# An antibody Fv against Immunity protein 8

The target was Immunity protein 8 from Bacillales: MIKILSLIRDYEDWGEGEDDFVVQYELQIGLENSADYSNFSFDVISPKRLERSICDKDIEIGYGLMIMTDFNTKLVEHTVERLVRMSFGKDYDETVCQLSRYFRRRMDRDD

The starting Fv, numbered sequentially along each chain, was: VH: QVQLVQSGAEVKKPGSSVKVSCKASGYTSTRNVKHWVRQAPGQGLEWMGWIHADYDKTQYNEKFKGRVTITADKSTSTAYMELSSLRSEDTAVYYCARRGNIFGYWGQGTTVTVSS VL: DIQMTQSPSSLSASVGDRVTITCKASQNKDSLLAWYQQKPGKAPKSLISSGFTLTSGVPSRFSGSGSGTDFTLTISSLQPEDFATYFCQQHYRQRWTFGQGTKVEIK

Computed backbone of the complex, before any changes:
């Protein structure tokens, strides 16, 4: 059975107000009784921070971004759970492929 | 597998400085925040600060601000914690740790003894 | 900042007992809670790194629960290797705050 093995934030950068943040998450998906797993990352970013990070000249594609105005841990967790459930394919590889549309696949392991 | 390997025990005199190292093996540590925590004999755990090597960012517990400096060497995946103006109450085991997606890892600890 | 109050400070229990350790945060913040086990002379070992998710290799007899300011670590059936000191740890905006610890001793 495919499960969320881990969902944690590693790096956070906060501005002066509650509306200025980027919070980096690491997500691990795998089979409960197997050594097989896949690592993903994504950023939860506020619109104010996103605007500043684009600066004067660059385009942001938005890959691996979750944009929210007020940071809410439970909402992030519930959203990830929903996206994982919606991405269930007929096997593990298909599920990972579907998840890669939302989350940046990480090939680095830190078992 | 990921390991955090710390430098060996040190005995220091009051007023001096100590610099403890923490090397990650089996994983590139520059992408993860490294925290420093200490534990005085018979006492609980006390957070000192953190570093993120790739973003070159640090934050310190205000209690230690001015005496603690946390740095990193990205080429060696090694973090350092330097504590200056040592006092006897700085006698403790110093740990590096990471809070990662796999499962938090702690170094083995480095005993620092400050005695006159 | 947020303070963590852990209770009890110590307890005595027998193998097979259900053990419950409580942590209370001084403020209700959007934060994460972790739990650690520490045996004498050893580094702390992560049990729960992200609220309720067990760290890899941690036996299923350990579980975490809670919301708001109140959090609980439960050991459903205490084993001989579980005699140790347990710490809760709050993570809020990259800052860590530890509870005082709970020593679990054999009765």
């Amino acid at each position: 059975m495919i499960k969320i093995l881990s969902l944690i934030r590693d790096y956070e950068d906060w501005g002066e107000g509650e509306d200025d943040f980027v919070v980096q998450y690491e997500l691990q998906i795998g089979l409960e009784n197997s050594a097989d797993y896949s690592n993903f990352s994504f950023d939860v970013i506020s619109p104010k921070r996103l605007e500043r990070s684009i600066c004067d000249k660059d385009i942001e594609i938005g890959y691996g971004l979750m944009i929210m105005t007020d940071f809410n841990t439970k909402l992030v967790e519930h959203t990830v759970e929903r996206l994982v459930r919606m991405s269930f394919g007929k096997d593990y590889d298909e599920t990972v492929c579907q998840l890669s549309r939302y989350f940046r696949r990480r090939m680095d392991r830190d078992d | 597998q990921v390991q955090l390997v710390q430098s060996g025990a040190e005995v220091k005199k009051p007023g001096s400085s100590v610099k403890v190292s923490c090397k990650a093996s089996g994983y590139t540590s520059t992408r993860n925040v490294k925290h420093w925590v200490r534990q005085a004999p018979g006492q609980g755990l006390e957070w000192m600060g953190w570093i993120h090597a790739d973003y070159d960012k640090t934050q310190y517990n205000e209690k230690f601000k001015g005496r603690v400096t946390i740095t990193a060497d990205k080429s060696t995946s090694t973090a350092y914690m330097e504590l200056s103006s040592l006092r006897s109450e700085d006698t403790a085991v110093y740990y590096c740790a990471r809070r990662g997606n796999i499962f938090g890892y702690w170094g083995q600890g480095t005993t620092v003894t400050v005695s006159s | 900042d947020i303070q963590m109050t852990q209770s009890p400070s110590s307890l005595s229990a027998s193998v097979g007992d259900r053990v419950t350790i409580t942590c209370k945060a001084s403020q209700n913040k959007d934060s994460l809670l972790a739990w650690y086990q520490q045996k004498p002379g050893k580094a702390p070992k992560s049990l729960i790194s992200s609220g309720f998710t067990l760290t890899s290799g941690v036996p299923s007899r350990f579980s975490g629960s809670g919301s708001g300011t109140d959090f609980t670590l439960t050991i459903s059936s205490l084993q001989p290797e579980d005699f140790a000191t347990y710490f809760c740890q709050q993570h809020y905006r990259q800052r860590w705050t530890f509870g005082q610890g709970t020593k679990v001793e054999i009765k």

Every structure and binding effect described here was computed, and none was measured.

## The light-chain loops, CDR-H1 and CDR-H2

Step 1, light S50→V + light R93→Y, ranked far worse than the starting design. Light S50 in CDR-L2 had hydrogen-bonded to the backbone of target L7, while light R93 in CDR-L3 had rested against target W14 and formed a salt bridge with target E18. Valine has no hydroxyl and tyrosine no positive charge, so either loss could have mattered. The variant could not be placed reliably on the target, leaving its contacts unknown.

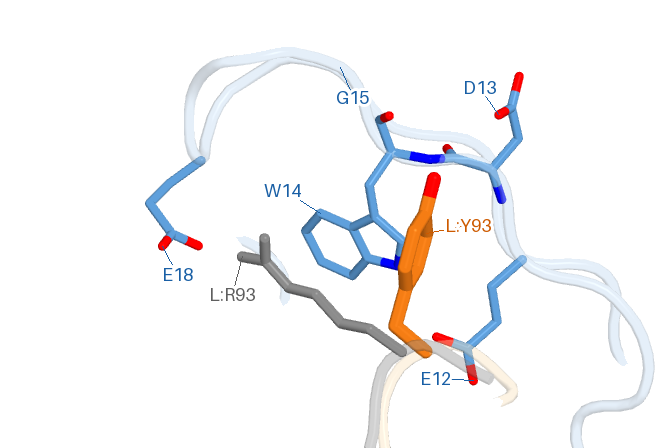
Light R93→Y is overlaid on the earlier pose near target E12, D13, W14, G15 and E18, with the old side chain gray, the new one orange and target residues blue. In every panel, a dashed line is a polar contact in that particular model; the description keeps to bonds found in a majority of the models.

In step 2, heavy R31→N + heavy K57→R underperformed badly in silico. Heavy R31 in CDR-H1 had paired with target D108, despite lying near the like charge of target R106, and heavy K57 in CDR-H2 had paired with target D13. Arginine preserves lysine's charge whereas asparagine is neutral, which made heavy position 31 the likelier culprit. No dependable binding pose emerged to support that reading.

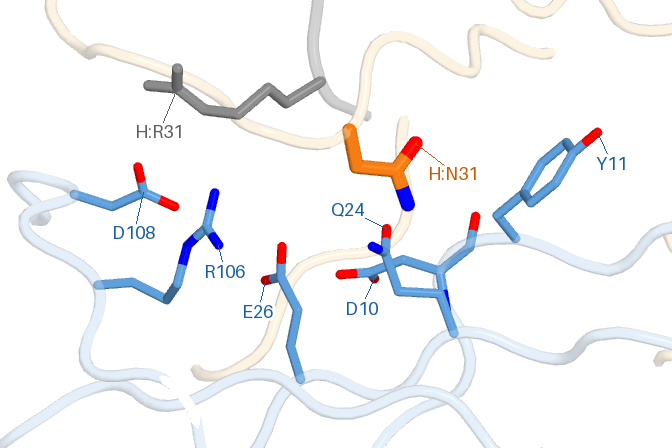
Heavy R31→N is shown with target D10, Y11, Q24, E26, R106 and D108.

Heavy R31→F, alone in step 3, was predicted to be very harmful. Phenylalanine would remove any repulsion from target R106, but also the attraction to target D108. The pose was again uncertain, though the result suggested that this charged patch suited arginine much better than a nonpolar ring.

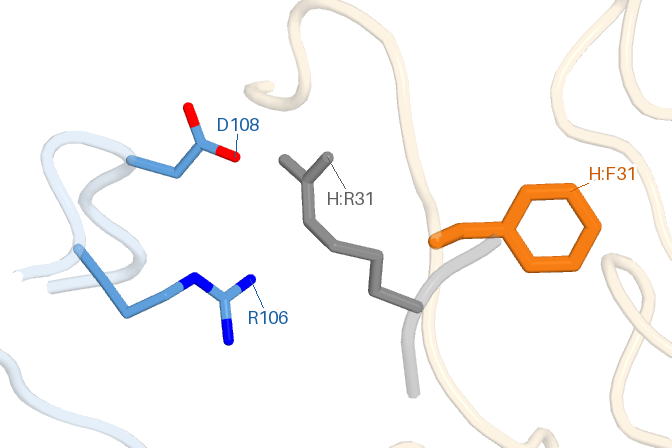
Heavy R31→F is overlaid on the earlier pose beside target R106 and D108.

Step 4, light Q94→M, outperformed the starting design in silico and became the running best. This CDR-L3 residue lay against target Y11 and E12 both before and after, so no new partner explained the gain. Methionine is about as long as glutamine but less polar, and it may have fitted more comfortably beside the target's tyrosine ring.

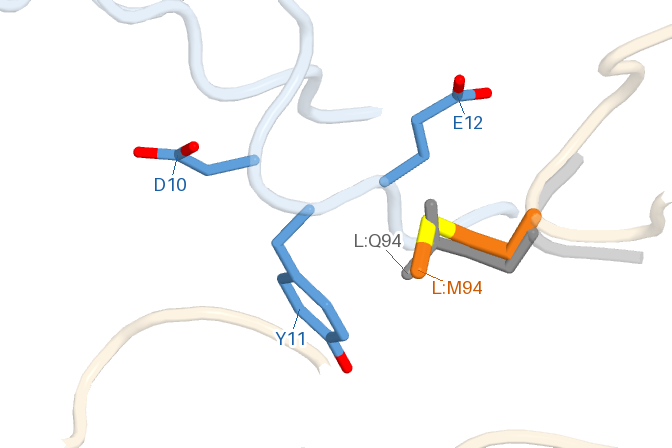
Light Q94→M is shown with target D10, Y11 and E12.

With light M94 carried forward, step 5 made heavy R31→K + light D30→L and ranked far worse. Lysine kept the charge that had paired with target D108, but lacked arginine's broad hydrogen-bonding head. Light D30 in CDR-L1 had touched target N72 and hydrogen-bonded to target T73, bonding that a leucine side chain cannot supply. The variant had no trustworthy pose, and the blame could not be divided.

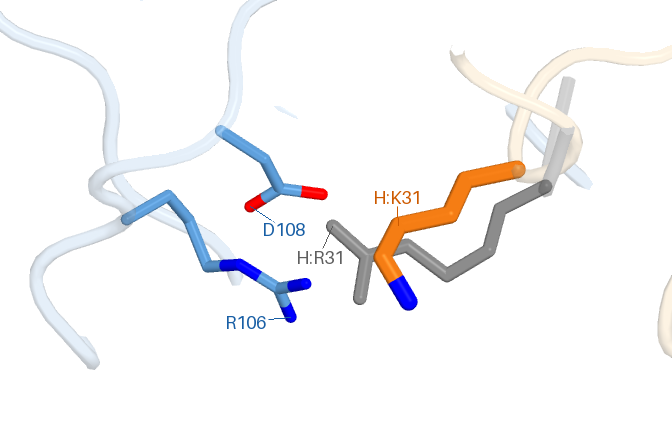
Heavy R31→K is overlaid on the earlier pose beside target R106 and D108.

Step 6, heavy Y55→R + heavy K57→R, ranked better, and both substitutions joined light M94 in the running best. In CDR-H2, heavy R55 kept the tyrosine's contact with target Y11 and its hydrogen bond to target Q24, and added a salt bridge to target D43. Heavy R57 still paired with target D13, but now also leaned on and hydrogen-bonded to target Y11. Arginine plausibly suited this patch because its flat, charged end can lie against an aromatic ring while engaging nearby acids.

The pose also shifted. Heavy R31 gained contact with target R106, and the backbones of heavy R31 and V33 gained hydrogen bonds to target Q24 and D10, respectively. Light D30 lost its packing against target N72 and T73 and its bond to the latter's backbone. Neither substitution could be credited alone.

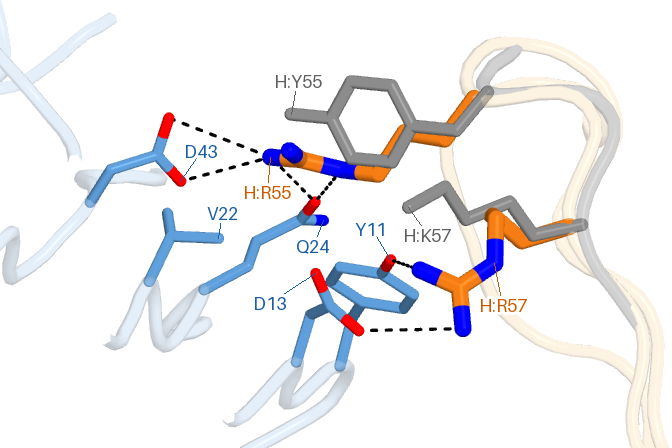
Heavy Y55→R + heavy K57→R is shown with target Y11, D13, V22, Q24 and D43, with the old binder overlaid on the new pose.

## Around CDR-H1 and CDR-H3

Step 7 combined heavy R31→N + heavy G100→H and underperformed the running best in silico. Heavy N31 only grazed target D10, giving up the arginine's contact with target R106 and its backbone hydrogen bond to target Q24. In CDR-H3, heavy H100 merely brushed target I8, as glycine had. The pose moved, with the light chain gaining hydrogen bonds to target T73 and E12 while heavy V33 and H52 lost theirs to target D10 and Q24. Those heavy-chain contacts may have been worth more than their replacements.

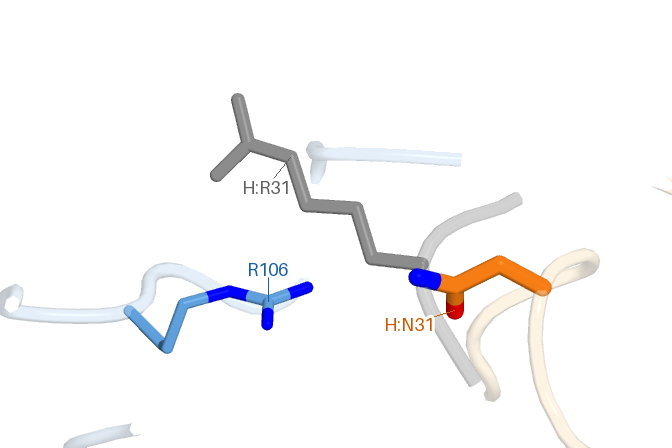
Heavy R31→N is shown beside target R106.

Heavy G100→H + heavy N101→E, in step 8, was predicted to be harmful. Heavy H100 now hydrogen-bonded to target Q28 and D110. Where heavy N101 had simply rested on target S6, glutamate hydrogen-bonded to it and to the backbone of target L7, and lay against target I8. Heavy R31 also regained its salt bridge with target D108. These richer contacts did not explain the result, although stripping water from polar groups can cost more than their new bonds repay.

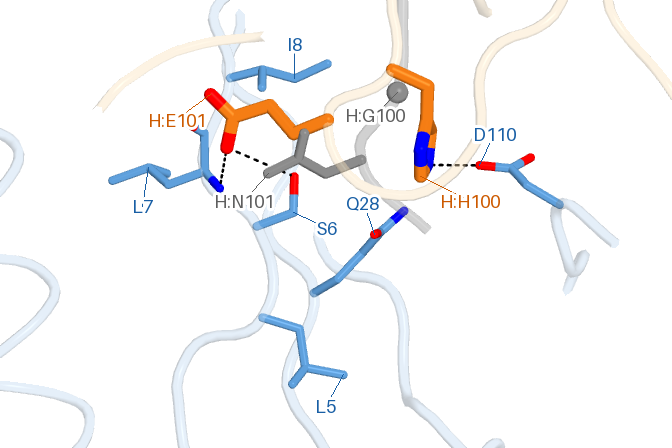
Heavy G100→H + heavy N101→E is shown with target L5, S6, L7, I8, Q28 and D110.

Step 9, heavy N32→Y, ranked worse. The asparagine in CDR-H1 had hydrogen-bonded to target D10, whereas tyrosine pressed against target D10 and E26 and bonded to target D108. Elsewhere, heavy H52 lost its hydrogen bond to target Q24 and heavy N101 left target S6. A compact amide seemed to suit this acidic spot better than a bulky ring.

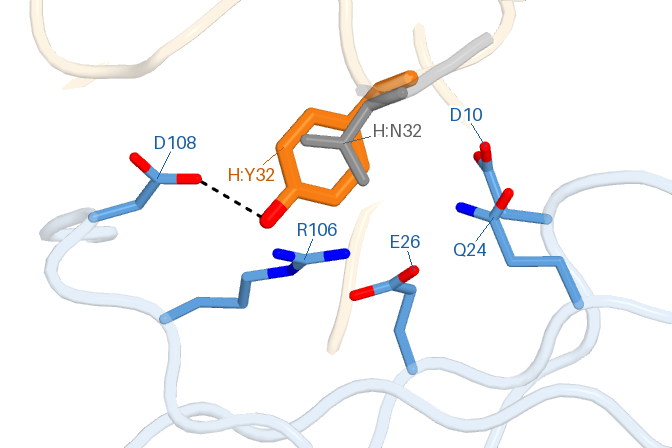
Heavy N32→Y is shown with target D10, Q24, E26, R106 and D108.

At the neighbouring position, heavy V33→Y underperformed in silico in step 10. Valine had nestled against target D10 and Y11, with its backbone hydrogen-bonded to the former. Tyrosine kept target Y11 and bonded to the backbone of target E12, but lost target D10. The binder shifted, restoring light D30 contacts with target N72 and T73 while heavy Y27 and R31 lost contacts with target D108, Q24 and R106. The larger side chain probably displaced CDR-H1.

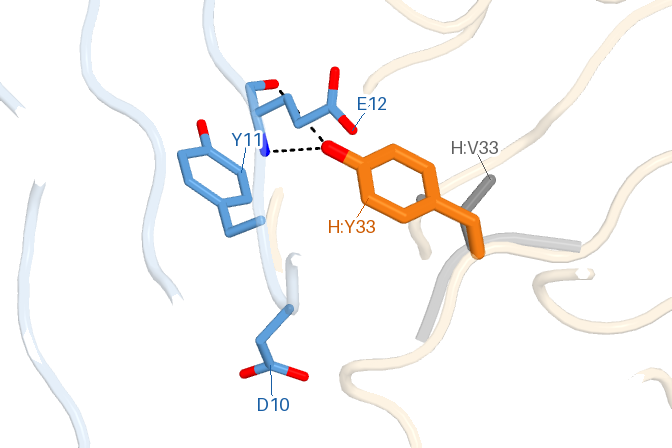
Heavy V33→Y is shown with target D10, Y11 and E12, with the old binder overlaid on the new pose.

Step 11 introduced heavy I102→R, which was predicted to be harmful. Isoleucine in CDR-H3 had sat against target L5, Q28 and Y37. Arginine stayed against target L5 and Q28 and hydrogen-bonded to the latter, but left target Y37. Gains elsewhere, including a salt bridge from heavy R98 to target D110, did not compensate. A long, charged side chain may have been costly on this partly nonpolar surface.

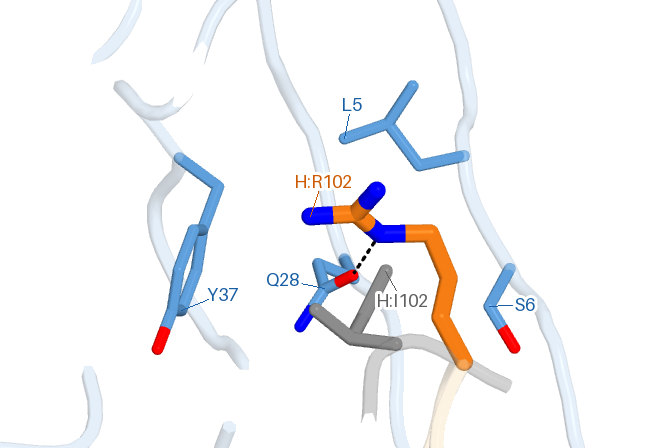
Heavy I102→R is shown with target L5, S6, Q28 and Y37.

In step 12, heavy G100→H + light M94→G ranked worse. Heavy H100, like the glycine it replaced, hardly reached target I8. Light G94 made a backbone hydrogen bond to target E12, but had no side chain to cover target Y11 and E12. In the altered pose, salt bridges formed to target D108 and D110, heavy R55 approached the like charge of target R104, and heavy R31 and H52 lost their bonds to target Q24. Losing methionine's packing was a plausible cause, though it was not isolated.

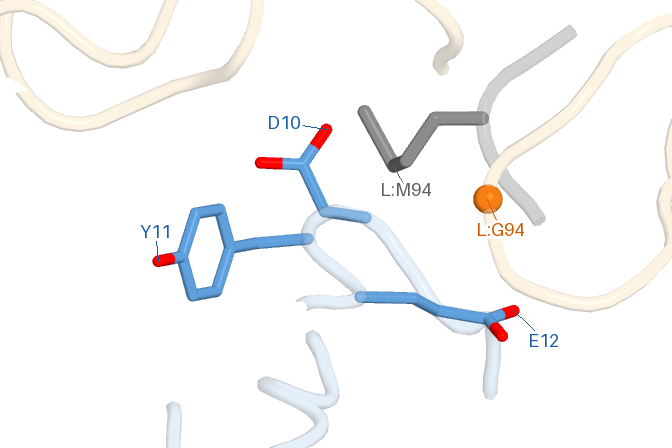
Light M94→G is shown with target D10, Y11 and E12.

Step 13 paired heavy N32→Y + heavy D54→G and underperformed in silico. Tyrosine again traded the hydrogen bond to target D10 for packing against target D10 and E26, while heavy Y27 and N101 came away from target D108 and S6. Heavy position 54 in CDR-H2 made no lasting target contact with either residue. Given step 9, the tyrosine could have accounted for the decline.

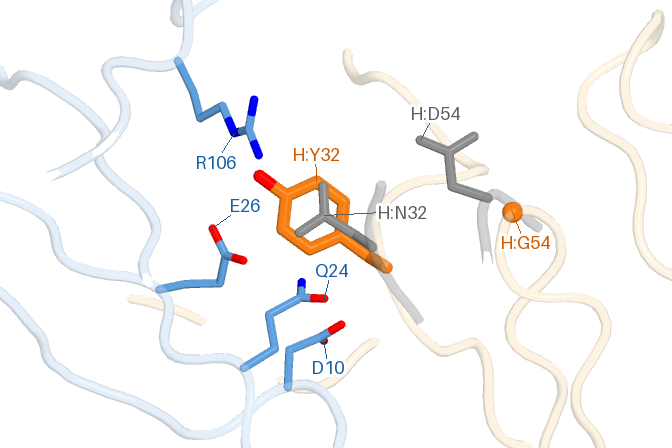
Heavy N32→Y + heavy D54→G is shown with target D10, Q24, E26 and R106.

## The CDR3 loops and CDR-H2

Heavy N101→E + light H91→L, in step 14, ranked about level with the running best and was not kept. Glutamate retained contact with target S6 and added target I8. In CDR-L3, light H91 had only skimmed target R9 and E12, and leucine found no stable partner. Unless opposing effects cancelled, both positions had some latitude. That cast suspicion on heavy H100 in step 8, although it was never tested alone.

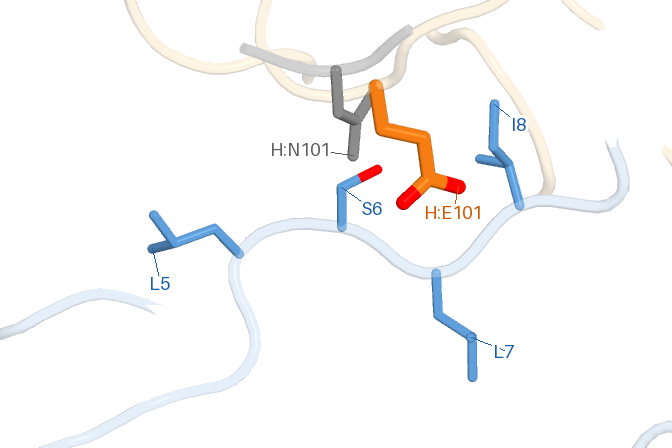
Heavy N101→E is shown with target L5, S6, L7 and I8.

Step 15, heavy F103→M, was predicted to be harmful. The phenylalanine in CDR-H3 had lain against target Y37, whereas methionine made no consistent contact with the target. A rigid aromatic ring apparently offered a fit that a flexible nonpolar chain could not reproduce.

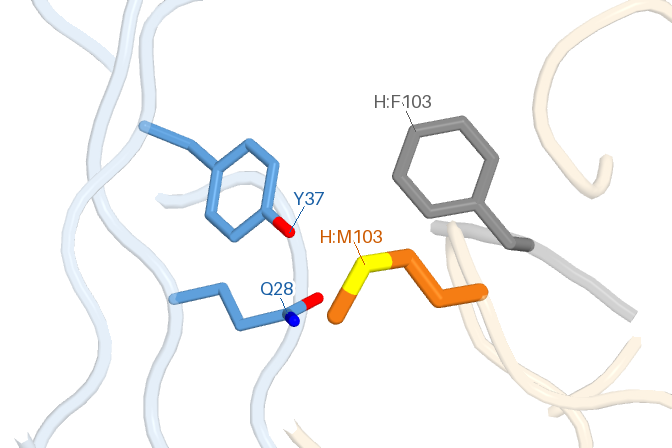
Heavy F103→M is shown with target Q28 and Y37.

In step 16, heavy I102→T was predicted to be harmless, ranking about the same, and the running best kept isoleucine. Threonine gave up the packing against target L5 and Y37 and scarcely reached target Q28. That packing therefore seemed dispensable, suggesting that arginine's charge or bulk had mattered more in step 11 than its departure from target Y37.

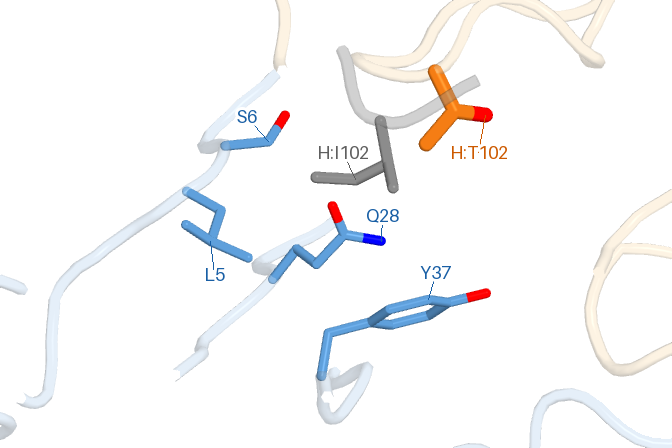
Heavy I102→T is shown with target L5, S6, Q28 and Y37.

Step 17 made heavy H52→N in CDR-H2 and ranked worse. Asparagine stayed against target Y11 but lost histidine's hydrogen bond to target Q24, and the backbone of heavy R31 lost its bond to the same residue. Histidine's greater reach may have helped hold target Q24 where both loops could engage it.

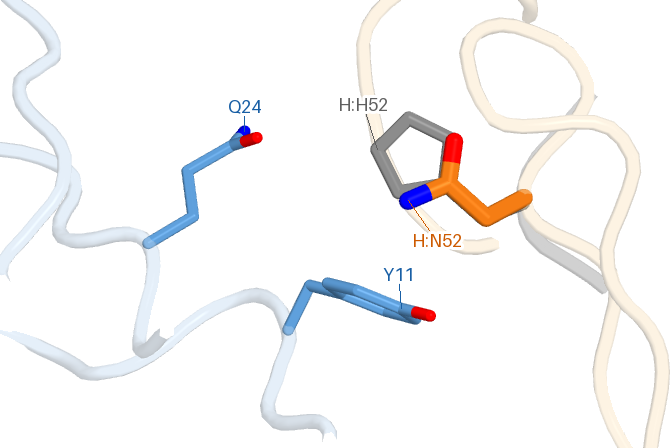
Heavy H52→N is shown with target Y11 and Q24.

## The interface as a whole

The best design overall came from step 6 and carried heavy Y55→R + heavy K57→R + light Q94→M. It ranked far better than the start, and its interface was predicted with moderate confidence.

Its sequence was: VH: QVQLVQSGAEVKKPGSSVKVSCKASGYTSTRNVKHWVRQAPGQGLEWMGWIHADRDRTQYNEKFKGRVTITADKSTSTAYMELSSLRSEDTAVYYCARRGNIFGYWGQGTTVTVSS VL: DIQMTQSPSSLSASVGDRVTITCKASQNKDSLLAWYQQKPGKAPKSLISSGFTLTSGVPSRFSGSGSGTDFTLTISSLQPEDFATYFCQQHYRMRWTFGQGTKVEIK

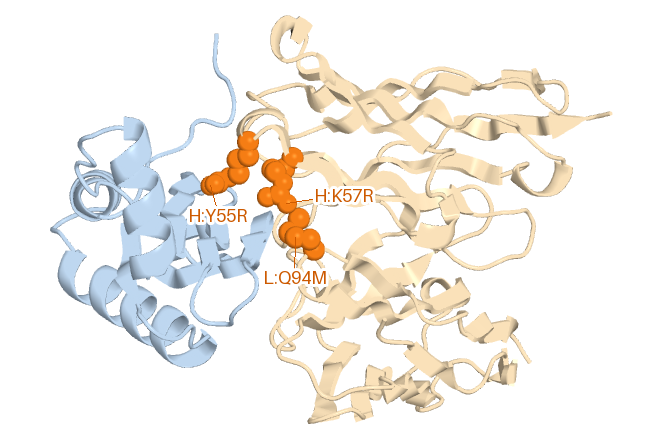
The whole final complex is shown with the target pale blue, the binder pale orange and the side chains that differ from the start as orange spheres.

The predictions favored a binder that surrounded target Y11 and answered the nearby acids with positive charge. Heavy V33, W50, H52, R55 and R57 and light M94 all met that tyrosine. Methionine was preferred to glutamine at light 94, and arginines at heavy 55 and 57, favored as a pair, reached target D43 and D13.

Around this centre, the predictions favored arginine at heavy 31, compact asparagine and valine at heavy 32 and 33 beside target D10, histidine at heavy 52 for target Q24, and an aromatic ring at heavy 103 against target Y37. Light D30, S50 and R93 also looked worth keeping, though they were changed only in combinations. Heavy 102 tolerated threonine, and heavy 101 and light 91 tolerated a joint change.

The predictions disfavored aromatic bulk at heavy 31 to 33 and arginine at heavy 102, along with every combination that put histidine at heavy 100, including one with glycine at light 94. Extra contacts alone did not improve predicted binding, and variants that loosened the hydrogen bonding to target D10 or Q24 tended to rank worse.